Biochemist: The target is an HNH endonuclease from Bacillota, and the site mixes aromatic rings and prolines with charged glutamates. How does a minibinder cover the greasy parts without stranding the charges?

The target sequence: MSYKPTNPFYLTSKWKRKRKKILRRDEYLCQESRRFGRTESAEVVHHIYPIELYPELAFEDWNLISLSNCSHNSMHKRGSHELTAKGLRWQERRKKEFESFYSSPPSNVSEKSSGDTEGGDFFQ

The starting binder: MKKEEAIRELREIAKGAAEEDQKFIGKAVKMLENDDIDEDYVEKMELRVMFNLAKPEKRKMFEKAGEVVSGIKKLFVN

Backbone model:
């Protein structure tokens, strides 16, 4: 669904602050393009696991990445909410975090600072 | 609202729920049973209630869930 006229989540100060934090984390660069050594400006903060199905994941840093409009459009099939292979690959990269969220308490677990599988969190 | 009452109500709601809702409710119940629930997770529960109240097919279920969440929130005295 590309049109959401009355979703109060996006109007909150909390979301606007989180969006800015994620953009800064990602150096204001598209993280999909960055995987391929390309530099493109980020224009959207994307929910890897969609907020429509998993609202409780809306503010989890591991569920958020900055994307260019082009990369964001490539995450869903045209005219649909169905994910492309690219969208599904991002979900696979976060599958551990997704499963961990539902199997353990979120108190200290949500303090993972990295949202990438190639990030340094595997080394401490 | 007492923790045991909240758990009972949540389990009842889960019986008619879609798989993603059962996953969410299951975590909430587990956290209540272990006394691991905190304000951060209650905010997540409130978000889920808000999003599902906007869906006609889930509204009745999540009106009841919203009452349970409000009761749990009152147990958090800061």
């Amino acid at each position: 669904m590309s049109y959401k006229p009355t979703n109060p989540f996006y109007l909150t100060s909390k979301w606007k602050r989180k969006r800015k934090k994620i953009l800064r984390r990602d150096e204001y660069l598209c993280q999909e393009s960055r995987r391929f050594g390309r530099t493109e400006s980020a224009e959207v903060v994307h929910h890897i696991y969609p907020i429509e199905l998993y609202p409780e994941l809306a503010f989890e840093d591991w569920n958020l990445i900055s994307l260019s409009n082009c990369s964001h459009n490539s995450m869903h099939k045209r005219g649909s909410h169905e994910l492309t292979a690219k969208g599904l690959r991002w979900q696979e990269r976060r599958k551990k975090e997704f499963e961990s969220f539902y199997s353990s308490p979120p108190s200290n677990v949500s303090e993972k600072s990295s949202g990438d599988t190639e990030g340094g969190d595997f080394f401490q | 609202m007492k923790k045991e009452e909240a758990i009972r109500e949540l389990r009842e709601i889960a019986k008619g729920a879609a798989e993603e809702d059962q996953k969410f409710i299951g975590k909430a119940v587990k956290m209540l049973e272990n006394d691991d629930i905190d304000e951060d997770y209650v905010e997540k529960m409130e978000l889920r209630v808000m999003f599902n109240l906007a869906k006609p097919e889930k509204r009745k279920m999540f009106e009841k869930a919203g009452e349970v969440v409000s009761g749990i929130k009152k147990l958090f005295v800061n």

Structural biologist: We can compare substitutions in the binder, judging each round against the working design, the best so far. Every structure and outcome here is a computed prediction, not a laboratory measurement.

Biochemist: Start by rating M31E/K44V.

Structural biologist: Met31 has no steady partner, while Lys44 lies against target Glu56 and Phe101 and forms a salt bridge with Glu60. Very harmful, by prediction. No reliable binding pose emerges, possibly because that charge pair is lost, though either substitution could contribute.

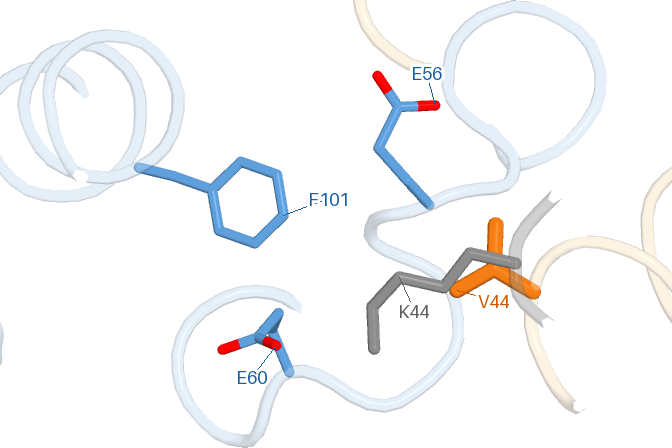
K44V near target Glu56, Glu60 and Phe101, with the old side chain gray, the new one orange and target residues blue. Each close-up shows one of several predicted models, with close polar atoms joined by dashes; a bond that most other predictions lack is treated as absent in the text.

Biochemist: With F24T/D36F/L47W, does the binder become less sticky?

Structural biologist: Phe24 touches target Glu56, Asp36 grazes target Pro105, and Leu47 nestles among target Phe9, Pro55 and Phe59. Yes, less sticky in the model, with placement uncertain. Tryptophan may crowd leucine's niche, but the three effects are inseparable.

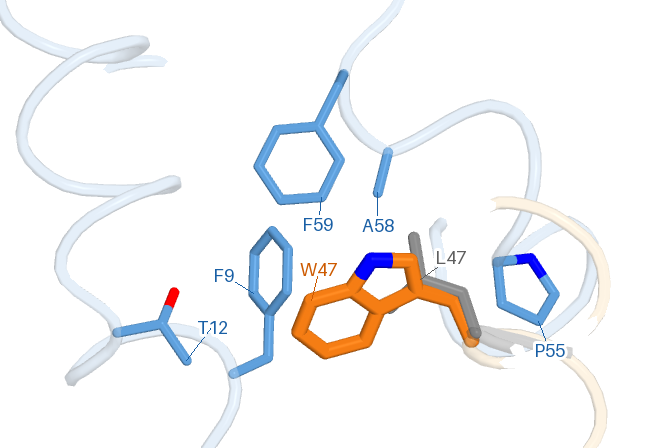
L47W beside target Phe9, Pro55 and Phe59.

Biochemist: Does K27I reduce affinity?

Structural biologist: Lys27 rests on target Phe101 and Tyr102 and hydrogen-bonds to the Phe101 backbone. Yes, predicted affinity falls sharply, leaving no dependable pose. Isoleucine's side chain cannot donate that bond, a likely cause.

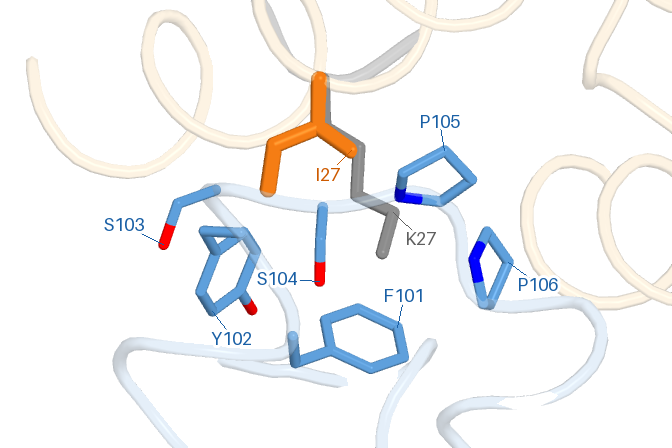
K27I overlaid on the earlier pose, near target Phe101 and Tyr102.

Biochemist: How would you rate F24M?

Structural biologist: It removes the ring touching target Glu56. Harmful to computed binding, and the docking becomes unclear. Flexible methionine may be a poor stand-in for a flat ring.

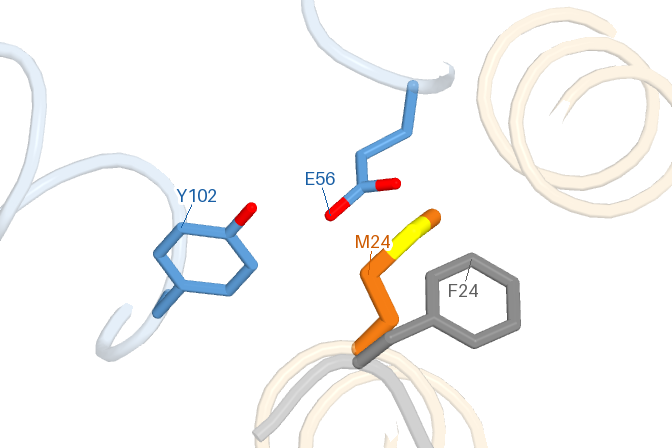
F24M overlaid on the earlier pose, near target Glu56 and Tyr102.

Biochemist: Is D38L less sticky?

Structural biologist: Asp38 occupies a binder loop without steady target contact. Yes, it is predicted to be less sticky, with no settled pose. The contacts don't explain this.

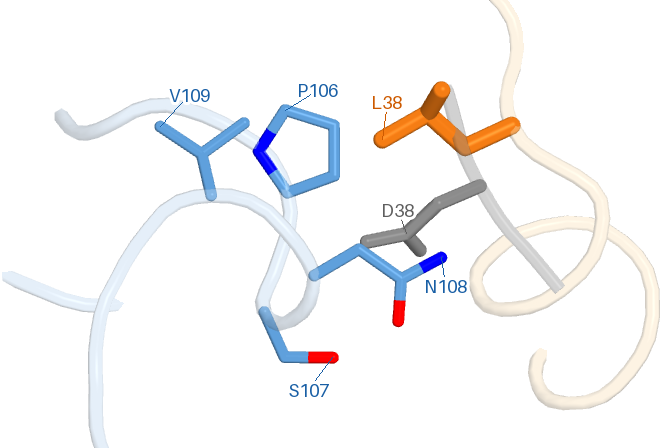
D38L with target Pro106, Ser107 and Val109.

Biochemist: Does K44Y/L47M lower affinity?

Structural biologist: Both sit in the binder's third helix, Lys44 pairing with target Glu60 and Leu47 meeting the target's Phe9 patch. Yes, modelled affinity drops steeply. Placement is unreliable, and the missing positive charge is again a suspect.

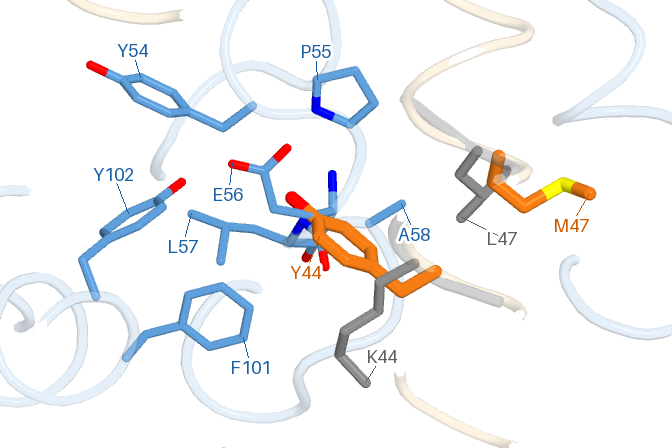
K44Y/L47M overlaid on the earlier pose, near target Pro55, Glu56 and Phe101.

Biochemist: Rate K27T/M50L.

Structural biologist: Lys27 bonds to the target backbone, and Met50 touches target Phe9. Very harmful, the prediction says, with no clear pose. As with isoleucine, losing lysine's reach and amine could suffice.

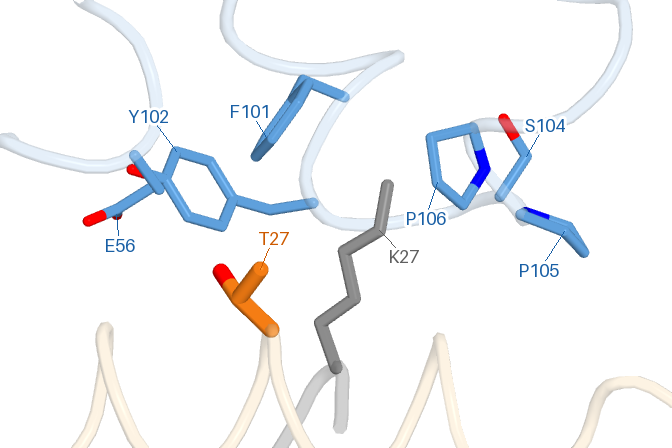
K27T overlaid on the earlier pose, near target Phe101 and Tyr102.

Biochemist: Does L47V/K55H loosen the grip?

Structural biologist: Leu47 meets target Phe9, Pro55 and Phe59, while binder Lys55 hydrogen-bonds to target Glu52's backbone. Yes, a looser grip is expected. Val47 only brushes target Pro55, and His55 has no steady partner. Both replacements seem too short.

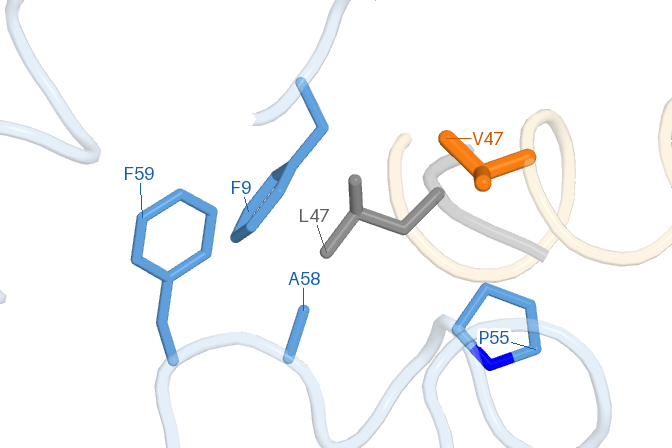
L47V beside target Phe9, Pro55 and Phe59.

Biochemist: Does D36N/K44L cost affinity?

Structural biologist: Asp36 skims target Pro105, and Lys44 pairs with target Glu60. Yes, computed affinity falls a long way, and the pose is unresolved. Every Lys44 replacement fares badly, suggesting the charge matters, although none comes alone.

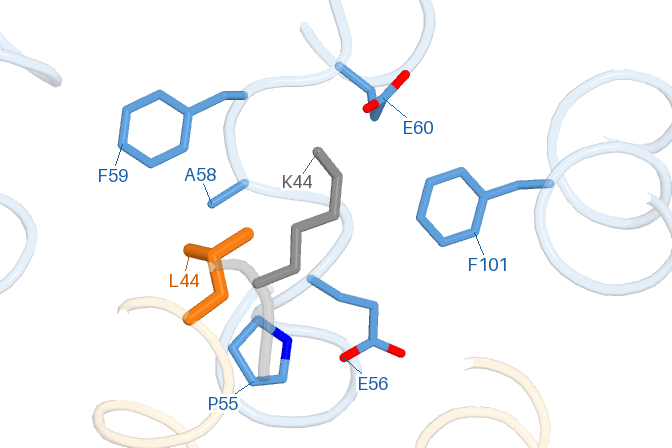
K44L near target Glu56, Glu60 and Phe101.

Biochemist: Your rating for D38E/E43H?

Structural biologist: Asp38 lacks a steady partner, while Glu43 forms a salt bridge with target Lys14. Harmful, by prediction. No convincing pose appears, perhaps partly because histidine cannot supply the negative charge.

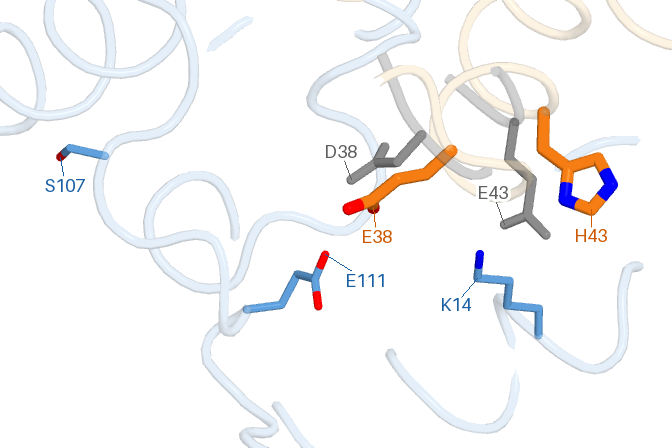
D38E/E43H with target Lys14, Ser107 and Glu111.

Biochemist: With R48W, is the binder less sticky?

Structural biologist: Arg48 lies against target Pro55 and Glu56, pairs with the latter's charge, and hydrogen-bonds to target Leu53's backbone. No, it is predicted to be stickier, and becomes the working design. Trp48 merely grazes Pro55 and Glu56, but binder Phe24 gains target Phe101 and Tyr102, and binder Lys27 bonds to target Ser103's backbone. The benefit may be indirect, through better seating of the binder's second helix.

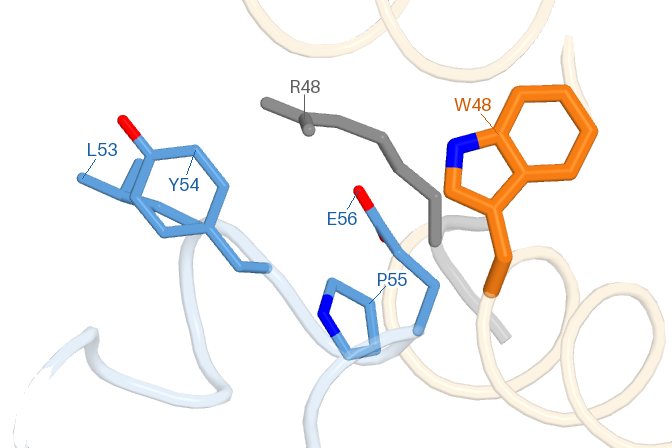
R48W beside target Leu53, Pro55 and Glu56.

Biochemist: Does N34L/E43Q/F51A reduce affinity?

Structural biologist: Asn34 has no regular contact, Glu43 pairs with target Lys14, and Phe51 covers target Asn7, Phe9, Ile51 and Pro55. Yes, predicted affinity plunges, with no trustworthy pose. Losing a ring and a charge together plausibly explains it.

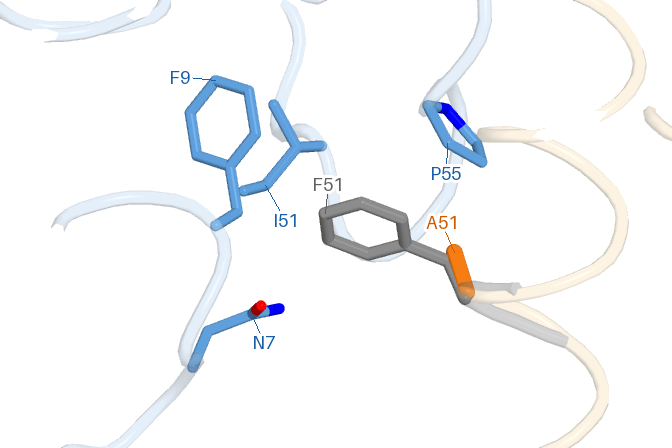
F51A overlaid on the earlier pose, near target Asn7, Phe9, Ile51 and Pro55.

Biochemist: Rate D35G/L47M/W48L.

Structural biologist: Asp35 has no steady partner, Leu47 touches target Phe9 and Phe59, and Trp48 skims target Pro55 and Glu56. Very harmful in the model, with placement uncertain. Reshaping neighbors on the third helix may spoil its fit, but no single substitution can be blamed.

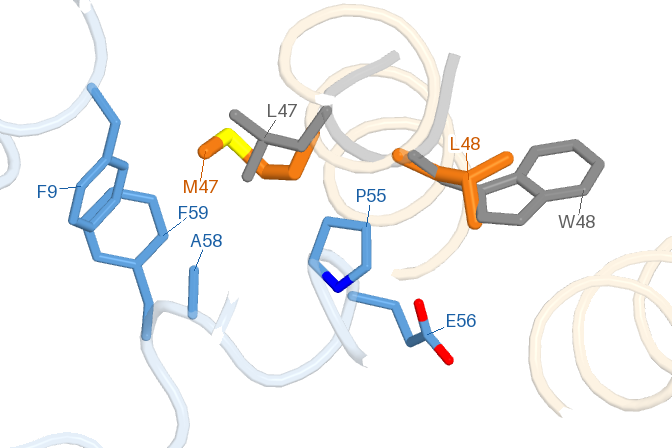
L47M/W48L near target Phe9, Pro55, Glu56 and Phe59.

Biochemist: Does K23L/Y41F make it less sticky?

Structural biologist: Lys23 leans on target Tyr102, and Tyr41 makes no lasting contact. No, it is expected to be much stickier, and both substitutions carry forward. Leu23 reaches target Phe98 as well as Tyr102. Binder Glu20 gains target Leu53, while binder Lys30 loses target Ser104. Leucine probably suits those aromatic rings, though Phe41 may contribute.

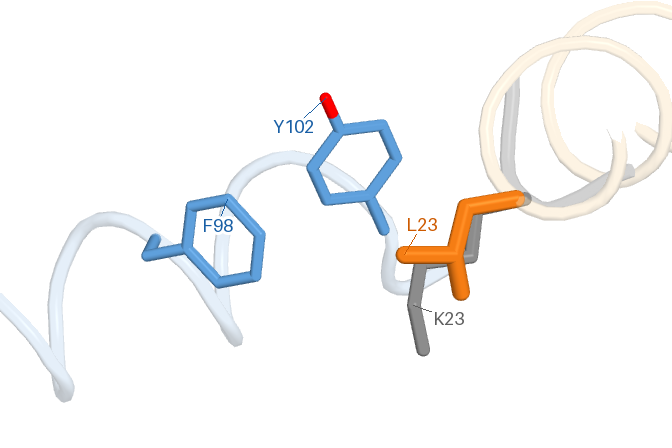
K23L beside target Phe98 and Tyr102.

Biochemist: Does F51L lower affinity?

Structural biologist: Phe51 spans target Asn7, Phe9, Ile51 and Pro55. No, computed affinity seems steady, and the working design keeps phenylalanine. Leu51 holds only target Ile51 and Pro55, but binder Leu47 and Lys30 regain target Pro55 and Ser104 respectively, perhaps compensating.

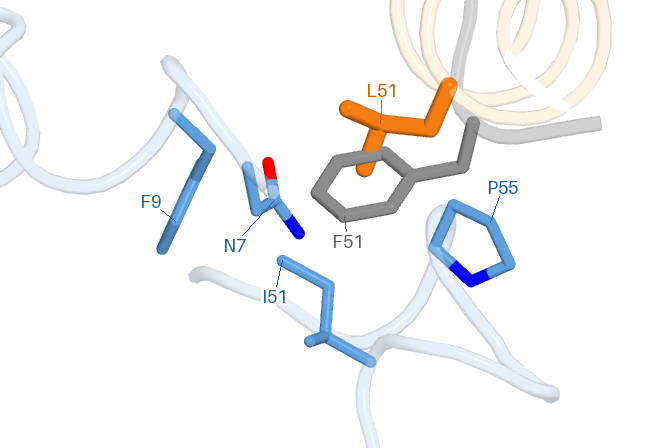
F51L among target Asn7, Phe9, Ile51 and Pro55.

Biochemist: How does L23W/F51L rate?

Structural biologist: Leu23 sits against target Phe98 and Tyr102, and Phe51 covers the target's Phe9 patch. Very harmful to predicted binding, with no reliable pose. Since F51L alone is about neutral, tryptophan is probably too bulky here.

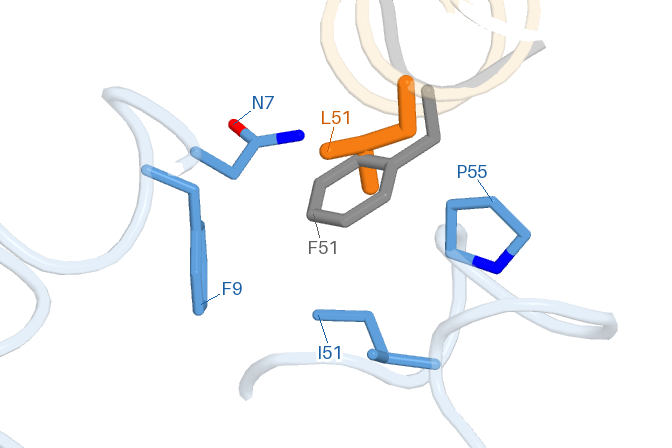
F51L overlaid on the earlier pose, near target Phe9, Ile51 and Pro55.

Biochemist: Is F24H less sticky?

Structural biologist: Phe24 now contacts target Glu56, Phe101 and Tyr102. Yes, far less sticky in the model, and the docking is unclear. Taken with methionine, this suggests the position needs a side chain both aromatic and nonpolar.

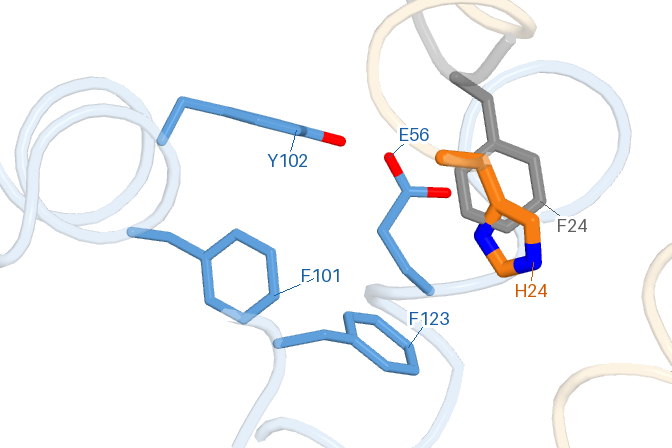
F24H near target Glu56, Phe101 and Tyr102.

Biochemist: Does K30R/A54Q/F76Y reduce affinity?

Structural biologist: Lys30 just brushes target Tyr102, and Ala54 and Phe76 have no steady partners. No, predicted affinity rises, and all three are kept. Arg30 hydrogen-bonds to the target backbone at Tyr102 and Pro105, and lies along Pro105, Pro106 and Ser107. Gln54 grazes target Asn7, while Tyr76 stays unengaged. Binder Lys27 gains a bond to target Ser104's backbone but stops resting on Tyr102. Arginine's multiple hydrogen-bond donors offer a plausible reason, though its effect isn't isolated.

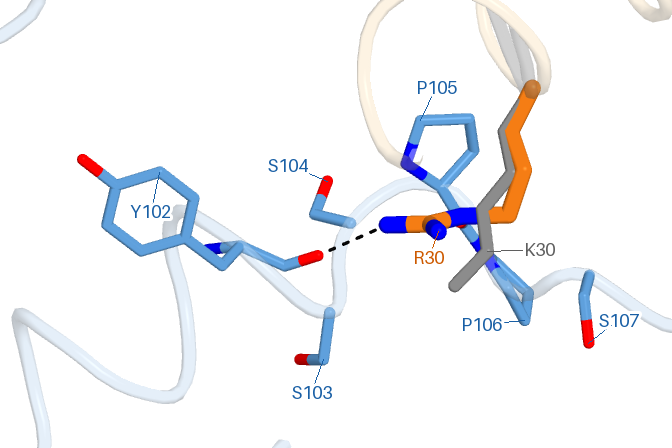
K30R near target Tyr102, Pro105, Pro106 and Ser107, with the old binder overlaid on the new pose.

Biochemist: Which design ranks highest overall?

Structural biologist: The one carrying K23L/K30R/Y41F/R48W/A54Q/F76Y. It is predicted to bind far better than the start, with a confidently modelled interface.

Its sequence: MKKEEAIRELREIAKGAAEEDQLFIGKAVRMLENDDIDEDFVEKMELWVMFNLQKPEKRKMFEKAGEVVSGIKKLYVN

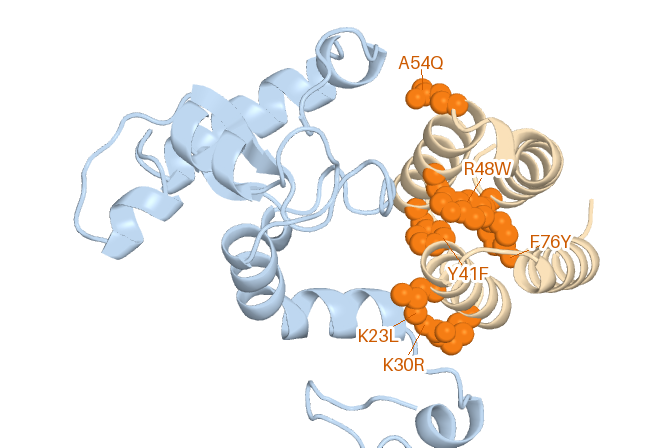
The whole final complex, with the target pale blue, the binder pale orange and side chains that differ from the start as orange spheres.

Biochemist: So what does this target want from a binder?

Structural biologist: On the binder's second helix, the predictions favor nonpolar Leu23 and Phe24 against the target's Phe98, Phe101 and Tyr102 cluster, and long hydrogen-bond donors, Lys27 and Arg30, reaching the target backbone.

On the third helix, they favor Leu47 and either phenylalanine or leucine at 51 over the target's hydrophobic patch around Phe9 and Pro55. Binder Glu43 and Lys44 pair with target Lys14 and Glu60, and tryptophan is preferred to arginine at 48 despite little direct contact. The evidence for binder positions 23, 30, 43, 44 and 47 comes from combined substitutions, so it is less certain.

They argue against removing the binder's lysines at 27 or 44, putting tryptophan at 23, replacing Phe24 or Leu47, or assuming that a loop residue such as Asp38 is free to change because it lacks a target partner.